Scientist: The problem at this site is to cover exposed hydrocarbon side chains while satisfying the charges and backbone groups around them. The target is a PTS EIIA type-4 domain-containing protein from Deinococcus, and the binder is an 80-residue minibinder.

The target sequence is MSTAIVVVAHTQQLAQSVLELTLQMTRTPHQLWAVGGTDHGGVGTSAHKIEMALQEALEKHEGAVLLLDLGSACLNARIASEKFRDRPVYIAEAPLVEGTILAGVAAAAGEVPEVVKARAEEARNIRKVIGGLE

The starting binder is SSEFSHLTDARLDFAERQIELHIRFIELALDIALIGAARNGDPNSPNNPGYVNIQAIRGKLAAARRRLREAREEKRRRAQ

In silico complex, binder last:
């Protein structure tokens, strides 16, 4: 296994739910981590919690791709990632749910971290809503 | 079916198109899985490491395609 996926969200429940949805299309729970909430259990993110997830993931995998629920998680995700700058660790710029699913599928297929990041970012081009009744 | 039978005509048209859009997403996921699995031989072989994941995605695709057929059948029934 070469690539882990780390889902970062402002609540643990949101991150876990995205992970569980992704498992509908992959059978690789050992490649998925869900992390959310502040150090004190509030709504937000924690660089420390993200770092701990990355540490565990990188003991088992060559690299990691992080998916974020909101851009405000980016600072803490980058701070946590700095501890692993010698490893292929990437933050994907993608919608959380679709990006995690595509990343998870690519990771389950054995793709390297750079490719997994690119697959997640393809989700930016996916339409979610048809133009509607005009 | 009961899922679509209670929708207005406009909502049924919208539902059909939304299901088609969802199918395109699942097809993209399947393409990604097949391309990755091909690195390890035949992606349709049960011995391929990606086989189980490909089958899970195919299951989702089949379910979405069944829903699409049901929506189209309801549209045809209303057109009679």
């Amino acid at each position: 296994m070469s690539t882990a996926i780390v889902v970062v969200a402002h609540t643990q429940q949101l991150a876990q739910s995205v992970l569980e949805l992704t498992l509908q299309m992959t059978r690789t729970p050992h490649q998925l981590w869900a992390v959310g909430g502040t150090d004190h259990g509030g709504v937000g993110t924690s660089a420390h919690k993200i770092e701990m997830a990355l540490q565990e993931a990188l003991e088992k995998h060559e690299g990691a791709v992080l998916l974020l629920d909101l851009g405000s998680a980016c600072l803490n995700a980058r701070i946590a990632s700095e501890k692993f700058r010698d490893r292929p660790v990437y933050i994907a710029e993608a919608p959380l749910v679709e990006g995690t699913i595509l990343a998870g599928v690519a990771a389950a297929a054995g793709e390297v971290p750079e490719v997994v990041k690119a697959r997640a970012e393809e989700a930016r081009n996916i339409r979610k809503v048809i133009g509607g009744l005009e | 079916s009961s899922e679509f039978s209670h929708l207005t005509d406009a909502r049924l048209d919208f539902a059909e198109r939304q299901i088609e859009l969802h199918i395109r997403f699942i097809e993209l996921a399947l393409d990604i899985a097949l391309i990755g699995a091909a690195r390890n031989g035949d992606p349709n072989s049960p011995n391929n490491p990606g086989y189980v994941n490909i089958q899970a995605i195919r299951g989702k695709l089949a379910a979405a395609r069944r829903r699409l057929r049901e929506a189209r059948e309801e549209k045809r029934r209303r057109a009679q």

Colleague: Every structure and binding effect here is computed, not measured. The binder's first helix lies across the target's Ile101, Leu102, Val105 and Ile126, reaching Ile130 at one end and Glu111 at the other. Its second helix meets the target's Gln24 through Arg27.

Scientist: What's the verdict on L21Q, I26L and I35T together?

Colleague: Favourable: predicted binding improves, making this mutant the current lead. The binder's Leu26 settles against the target's Met25, which Ile26 only grazed. Gln21 gives up Leu21's packing against the target's Arg127, Lys128 and Ile130, while position 35 stays marginal. A better fit at Met25 may help, but no mutation is isolated.

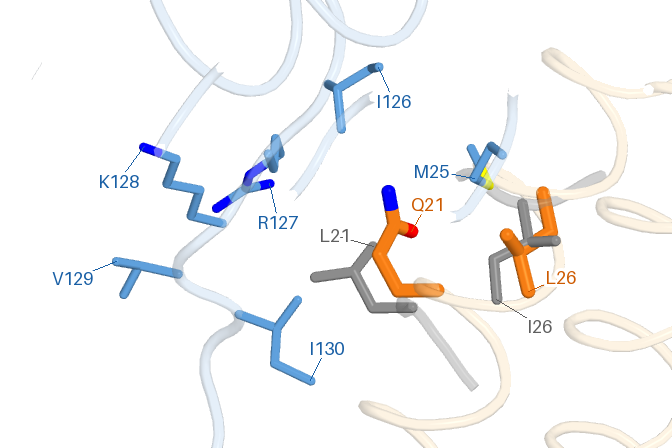
L21Q and I26L near the target's Met25 and Ile126 through Ile130, with old side chains gray, new ones orange and target residues blue. These views use one predicted model apiece and draw its polar contacts as dashes; a bond that most other predictions lack is treated as absent in the text.

Scientist: Do I32V, R39M and N53Q loosen the binder's hold?

Colleague: Yes, the predicted hold is reduced, so the lead stays. The binder's shorter Val32 no longer reaches the target's Leu102. Its neutral Met39 loses the salt bridge to the target's Glu111 and hydrogen bonds to the backbone of Ala109 and Gly110. Gln53 trades a backbone bond at the target's Arg27 for one at Val105. Lost packing and charge pairing are both plausible costs.

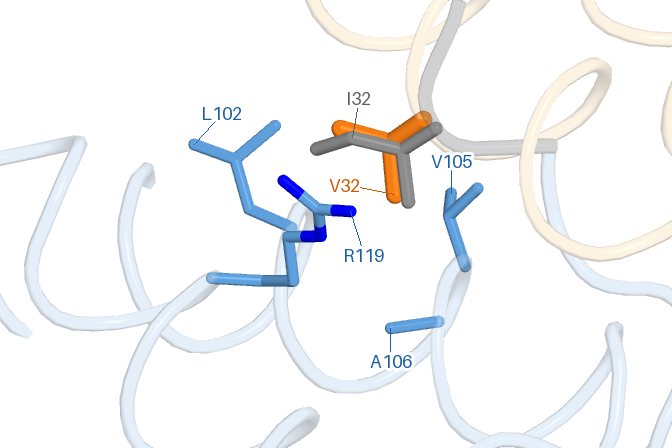
I32V beside the target's Leu102, Val105, Ala106 and Arg119.

Scientist: How does a mutant with H6G, R39K and N44S stack up against the current lead?

Colleague: Roughly level in the prediction, and it isn't kept. The binder's loop positions 6 and 44 have no steady target contact before or after. Its Lys39 drops arginine's backbone bonds but still pairs with the target's Glu111, suggesting that the charge matters more.

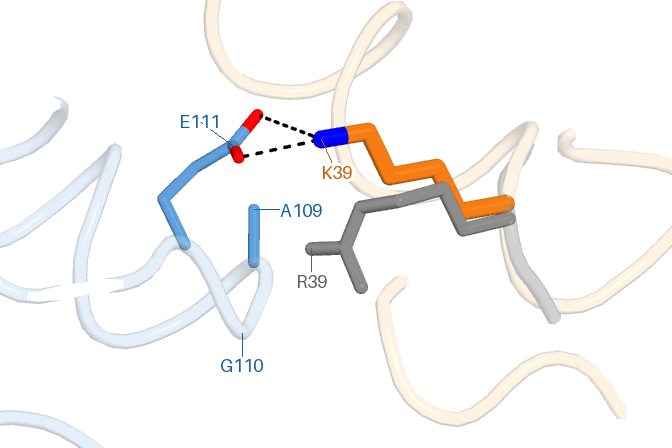
R39K beside the target's Ala109, Gly110 and Glu111.

Scientist: Does Q21F strengthen binding?

Colleague: No, predicted binding gets weaker, and Gln21 stays. The binder's Phe21 lies against the target's Arg127, Lys128 and Ile130, where glutamine made only glancing contact nearby. The binder's Arg17 also loses a hydrogen bond to the target's Gly131 backbone. That might contribute, but the contacts don't clearly explain the decline.

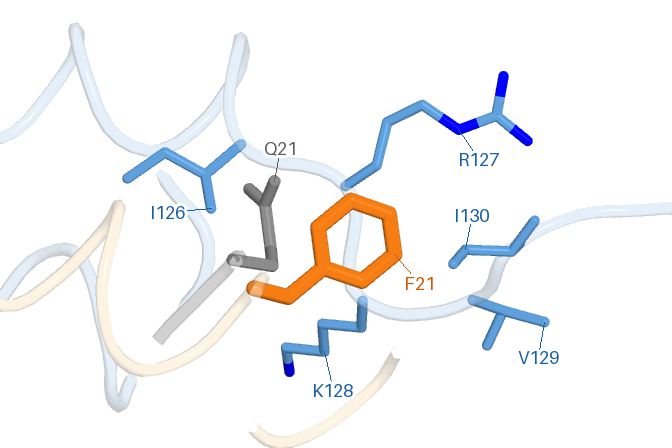
Q21F beside the target's Ile126 through Ile130.

Scientist: Consider L28R, A38G and N40H. Do they raise, lower or preserve binding?

Colleague: They raise predicted binding, and all three enter the lead. The binder's Arg28 exchanges leucine's contact with the target's Leu102 for a salt bridge to Glu122, despite the target's positive Arg119 nearby. His40 begins to brush the target's Ala109 and Gly110, while position 38 still makes no steady contact. The new charge pair may help, though it isn't tested alone.

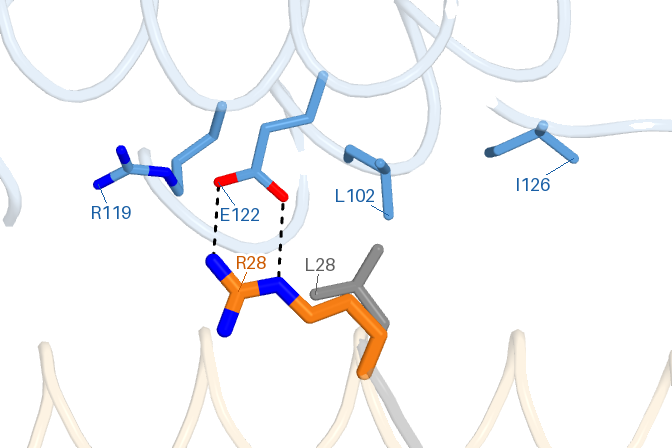
L28R among the target's Leu102, Arg119, Glu122 and Ile126.

Scientist: Were the binder to carry A10Y, R17Q and A56E, how would it fare?

Colleague: Likely worse than the current lead, which stands. The binder's Tyr10 gains a hydrogen bond to the target's Leu133 backbone, but Gln17 replaces arginine's bond to Gly131 with packing against Ile130. Glu56 loses alanine's fit against the target's Met25 and Arg27. The binder's salt bridge from Arg39 to the target's Glu111 disappears too, so the cost may be spread across the interface.

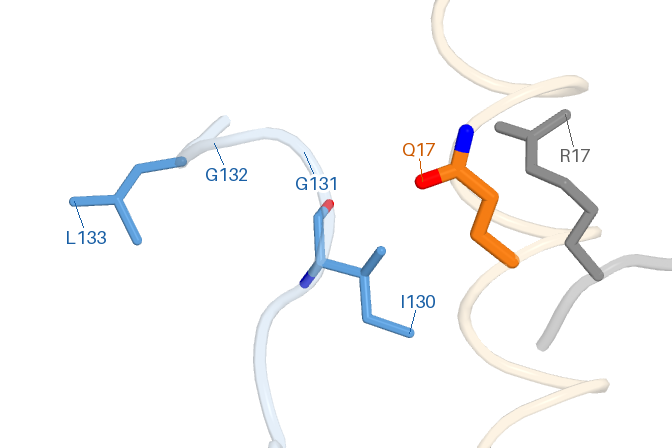
R17Q beside the target's Ile130, Gly131, Gly132 and Leu133.

Scientist: What's the verdict on F14L, F25I and K60Y?

Colleague: Very unfavourable, with far weaker predicted binding, so none is kept. In the lead, the binder's Phe14 covers the target's Ile130 and Leu133, Phe25 covers Ile101, Leu102 and Ile126, and Lys60 rests against Gln24. The mutant can't be placed reliably, so its contacts are unknown. Shrinking both aromatic side chains could leave hydrophobic surface uncovered, but Tyr60 may also be responsible.

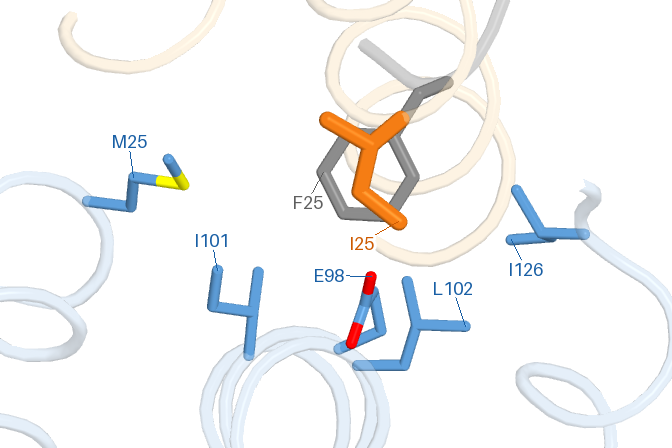
The F25I site, with the target's Met25, Glu98, Ile101, Leu102 and Ile126.

Scientist: Is the hold reduced by R17F, L26M and K60R?

Colleague: Yes, the modelled hold is far weaker, and the lead is unchanged. The binder's Phe17 meets the target's Ile130, but its ring can't replace arginine's hydrogen bond to Gly131. Met26 only skims the target's Met25, and Arg60 loosens the contact with Gln24. These losses may add up, since both binder helices are affected.

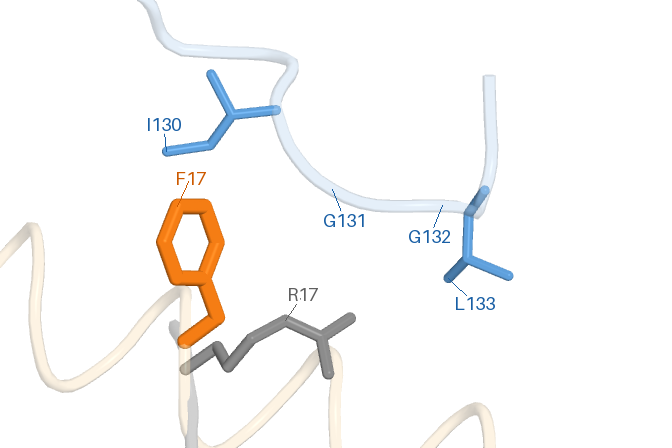
R17F beside the target's Ile130, Gly131, Gly132 and Leu133.

Scientist: How does the mutant with A29L, R39K and S45D compare?

Colleague: It's predicted to be ahead, and becomes the current lead. The binder's Ala29 scarcely reached the hydrophobic patch, whereas Leu29 nestles against the target's Met25, Ile101, Leu102 and Val105. Lys39 retains the salt bridge to the target's Glu111, and position 45 stays off the interface. Since R39K appeared earlier in a neutral mutant, filling space with leucine is the likeliest explanation, though unproven.

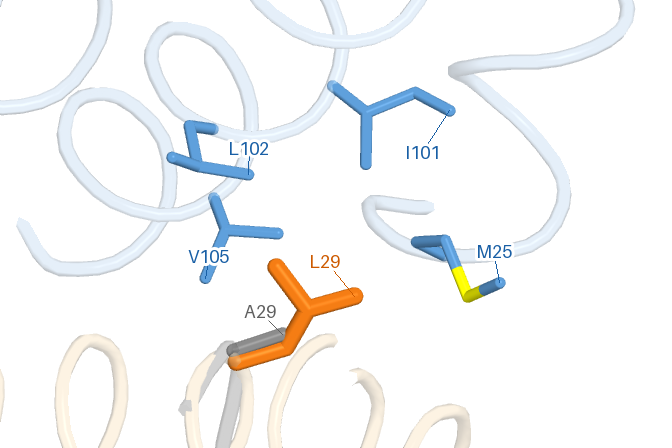
A29L among the target's Met25, Ile101, Leu102 and Val105.

Scientist: Does N53A strengthen binding?

Colleague: Yes, predicted binding is far stronger, and this is the new lead. In the previous lead, the binder's Asn53 hydrogen-bonded to the target's Met25 backbone and touched Thr26, Val105 and Ala108. Ala53 keeps only the Thr26 contact, so the contacts alone don't explain the gain. Alanine favours a helix and avoids the cost of stripping water from an amide. A preference for a small nonpolar residue would also fit the weaker mutant containing N53Q.

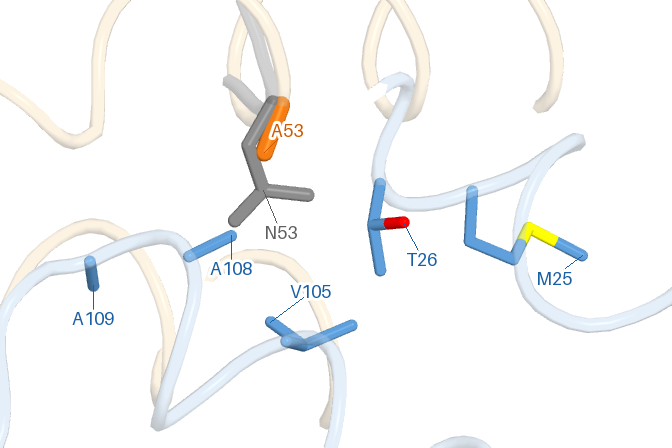
N53A among the target's Met25, Thr26, Val105, Ala108 and Ala109.

Scientist: Take A33K, G50S and A56E. Is binding raised, lowered or preserved?

Colleague: Sharply lowered in the prediction, so we keep the lead. There, the binder's Ala33 lightly touches the target's Val105 and Ala109, Gly50 skims Ala108 and Ala109, and Ala56 meets Arg27. No dependable arrangement emerges for the mutant. Each replacement is larger and more polar, so crowding is possible, but I can't assign it to one position.

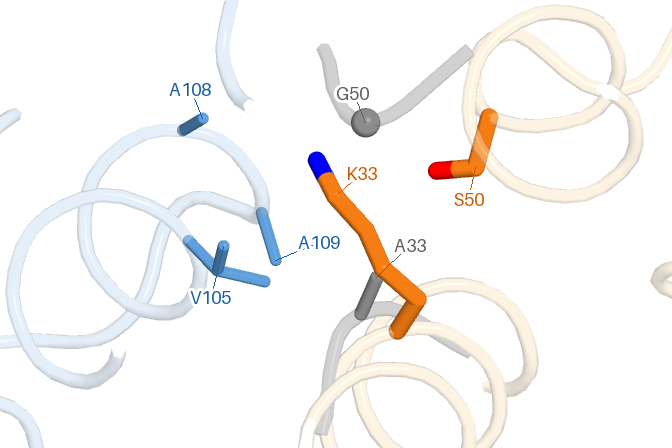
The A33K and G50S sites, with the target's Val105, Ala108 and Ala109.

Scientist: How would the binder fare with F25W?

Colleague: Likely on par with the current lead, so Phe25 remains. The binder's Trp25 keeps the contacts with the target's Ile101, Leu102 and Ile126 and adds Glu98. Meanwhile, the binder's Leu29 and Ile32 lose the target's Leu102, and Leu29 also loses Val105. The larger ring seems to gain contact at its neighbours' expense.

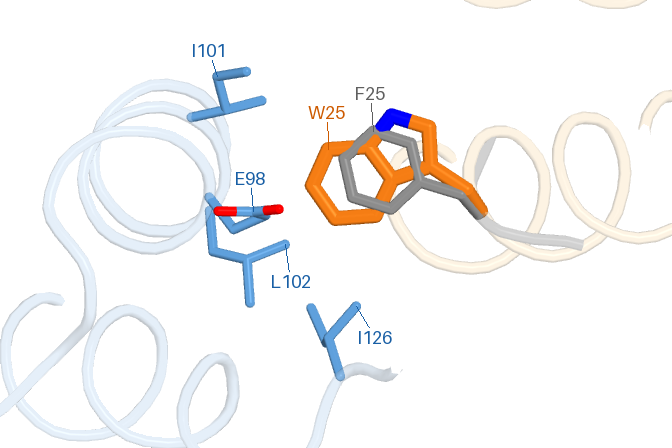
F25W among the target's Glu98, Ile101, Leu102 and Ile126.

Scientist: And the verdict on Q21W?

Colleague: Neutral: predicted binding is unchanged, and the mutation isn't adopted. In this lead, the binder's Gln21 hydrogen-bonds to the target's Arg127 backbone and touches Ile130. Trp21 gives up that bond and lies against Ile126 and Ile130, perhaps an even trade. Phenylalanine fared worse in an earlier lead, so neither size nor aromaticity gives a simple rule here.

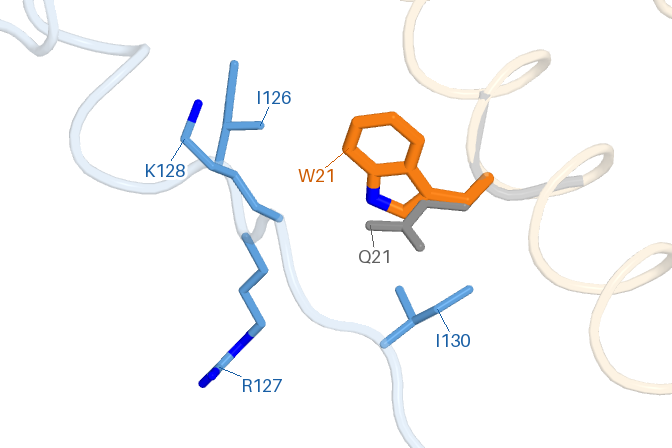
Q21W beside the target's Ile126, Arg127, Lys128 and Ile130.

Scientist: Do A10D, L29K and I32L weaken the hold?

Colleague: Yes, the predicted hold is greatly reduced, and they are set aside. The mutant has no trustworthy placement, so I can only reason from the lead. The binder's Lys29 would put a charge where leucine fills the target's hydrophobic patch, which is probably costly. Leu32 would also reshape the contact with the target's Leu102, Val105 and Ala106, and Asp10 adds charge near its Leu133.

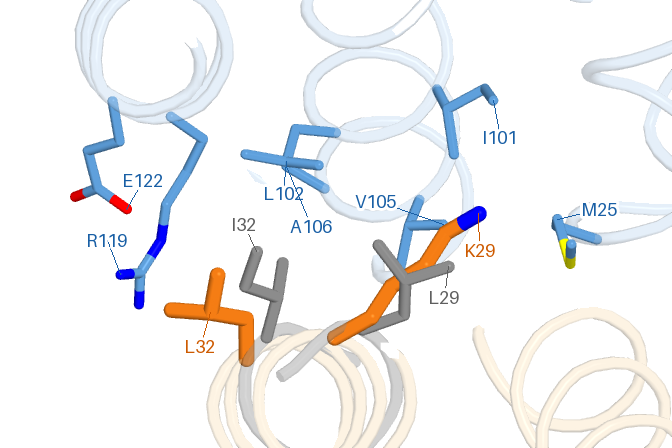
I32L and L29K laid onto the earlier design's pose, near the target's Met25, Ile101, Leu102, Val105, Ala106 and Arg119.

Scientist: Where does the mutant with F14M, T35S and A56E stand against the current lead?

Colleague: About level in predicted binding, so the lead holds. The binder's Met14 keeps the target's Ile130 but loses Leu133, and Ser35 is as marginal as threonine. Glu56 now forms a salt bridge with the target's Arg27, possibly offsetting losses that include the binder's Arg17 bond to the target's Gly131. So A56E can be accommodated, although both earlier mutants carrying it fell behind.

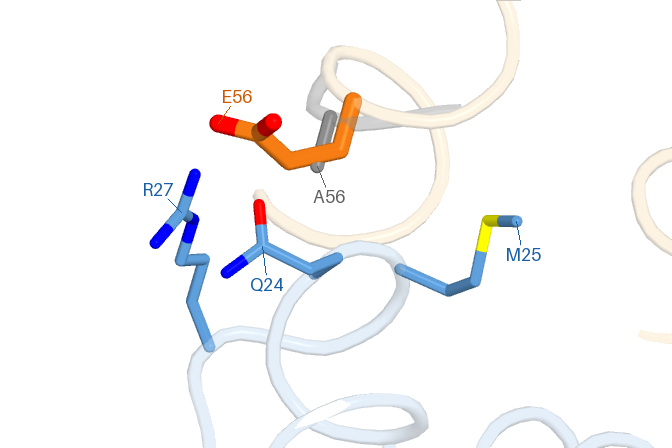
A56E beside the target's Gln24, Met25 and Arg27.

Scientist: Do F14W, H40R and E70V strengthen binding?

Colleague: No, binding is predicted to weaken, and they aren't retained. The binder's Arg40 keeps histidine's contacts with the target's Gly110 and adds a salt bridge to Glu111. Trp14, however, exchanges packing against the target's Ile130 and Leu133 for a hydrogen bond to the Ile130 backbone. Position 70 stays away from the target. The lost packing may outweigh the new polar contacts.

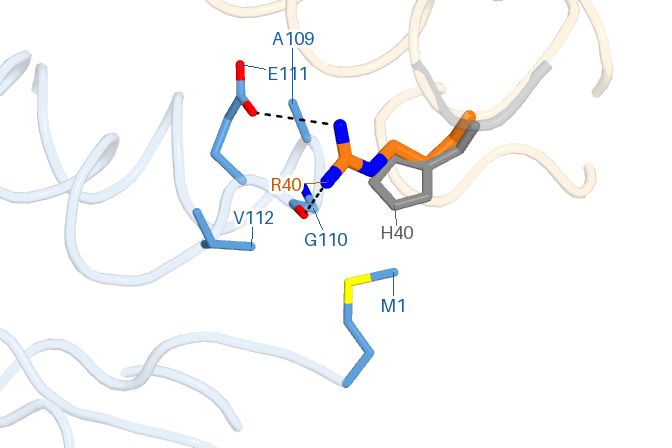
H40R beside the target's Ala109, Gly110, Glu111 and Val112.

Scientist: Which design comes out best overall?

Colleague: The lead established by N53A, which also carries L21Q, I26L, L28R, A29L, I35T, A38G, R39K, N40H and S45D. It is predicted to bind far better than the starting design, with a confidently modelled interface.

Its sequence is SSEFSHLTDARLDFAERQIEQHIRFLERLLDIALTGAGKHGDPNDPNNPGYVAIQAIRGKLAAARRRLREAREEKRRRAQ

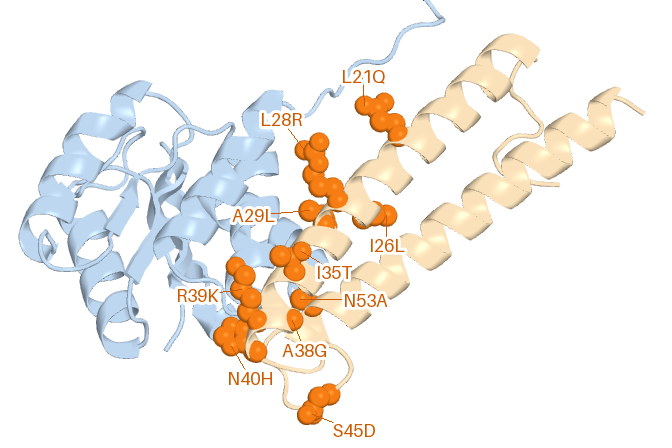
The whole final complex, with the target pale blue, the binder pale orange and side chains that differ from the start as orange spheres.

Scientist: What does this target want from a binder?

Colleague: The predictions favour a hydrophobic centre, with the binder's Phe25, Leu29 and Ile32 covering the target's Ile101, Leu102, Val105 and Ile126, and its Leu26 and Ile57 against the target's Met25. They favour a small residue at binder position 53, where alanine gives the clearest gain from one mutation.

At the edges, they favour the binder's Phe14 over the target's Ile130 and Leu133, and lysine or arginine at position 39 opposite the target's Glu111. The binder's Arg17, Gln21 and His40 supply hydrogen bonds to the target's backbone, and its Lys60 bonds to the target's Gln24.

The predictions argue against phenylalanine at binder position 21. Less certainly, because the mutations come in groups, they discourage charge at 29, smaller side chains at 25 or 32, and added bulk at 33 or 50. Extra contacts alone don't ensure better predicted binding.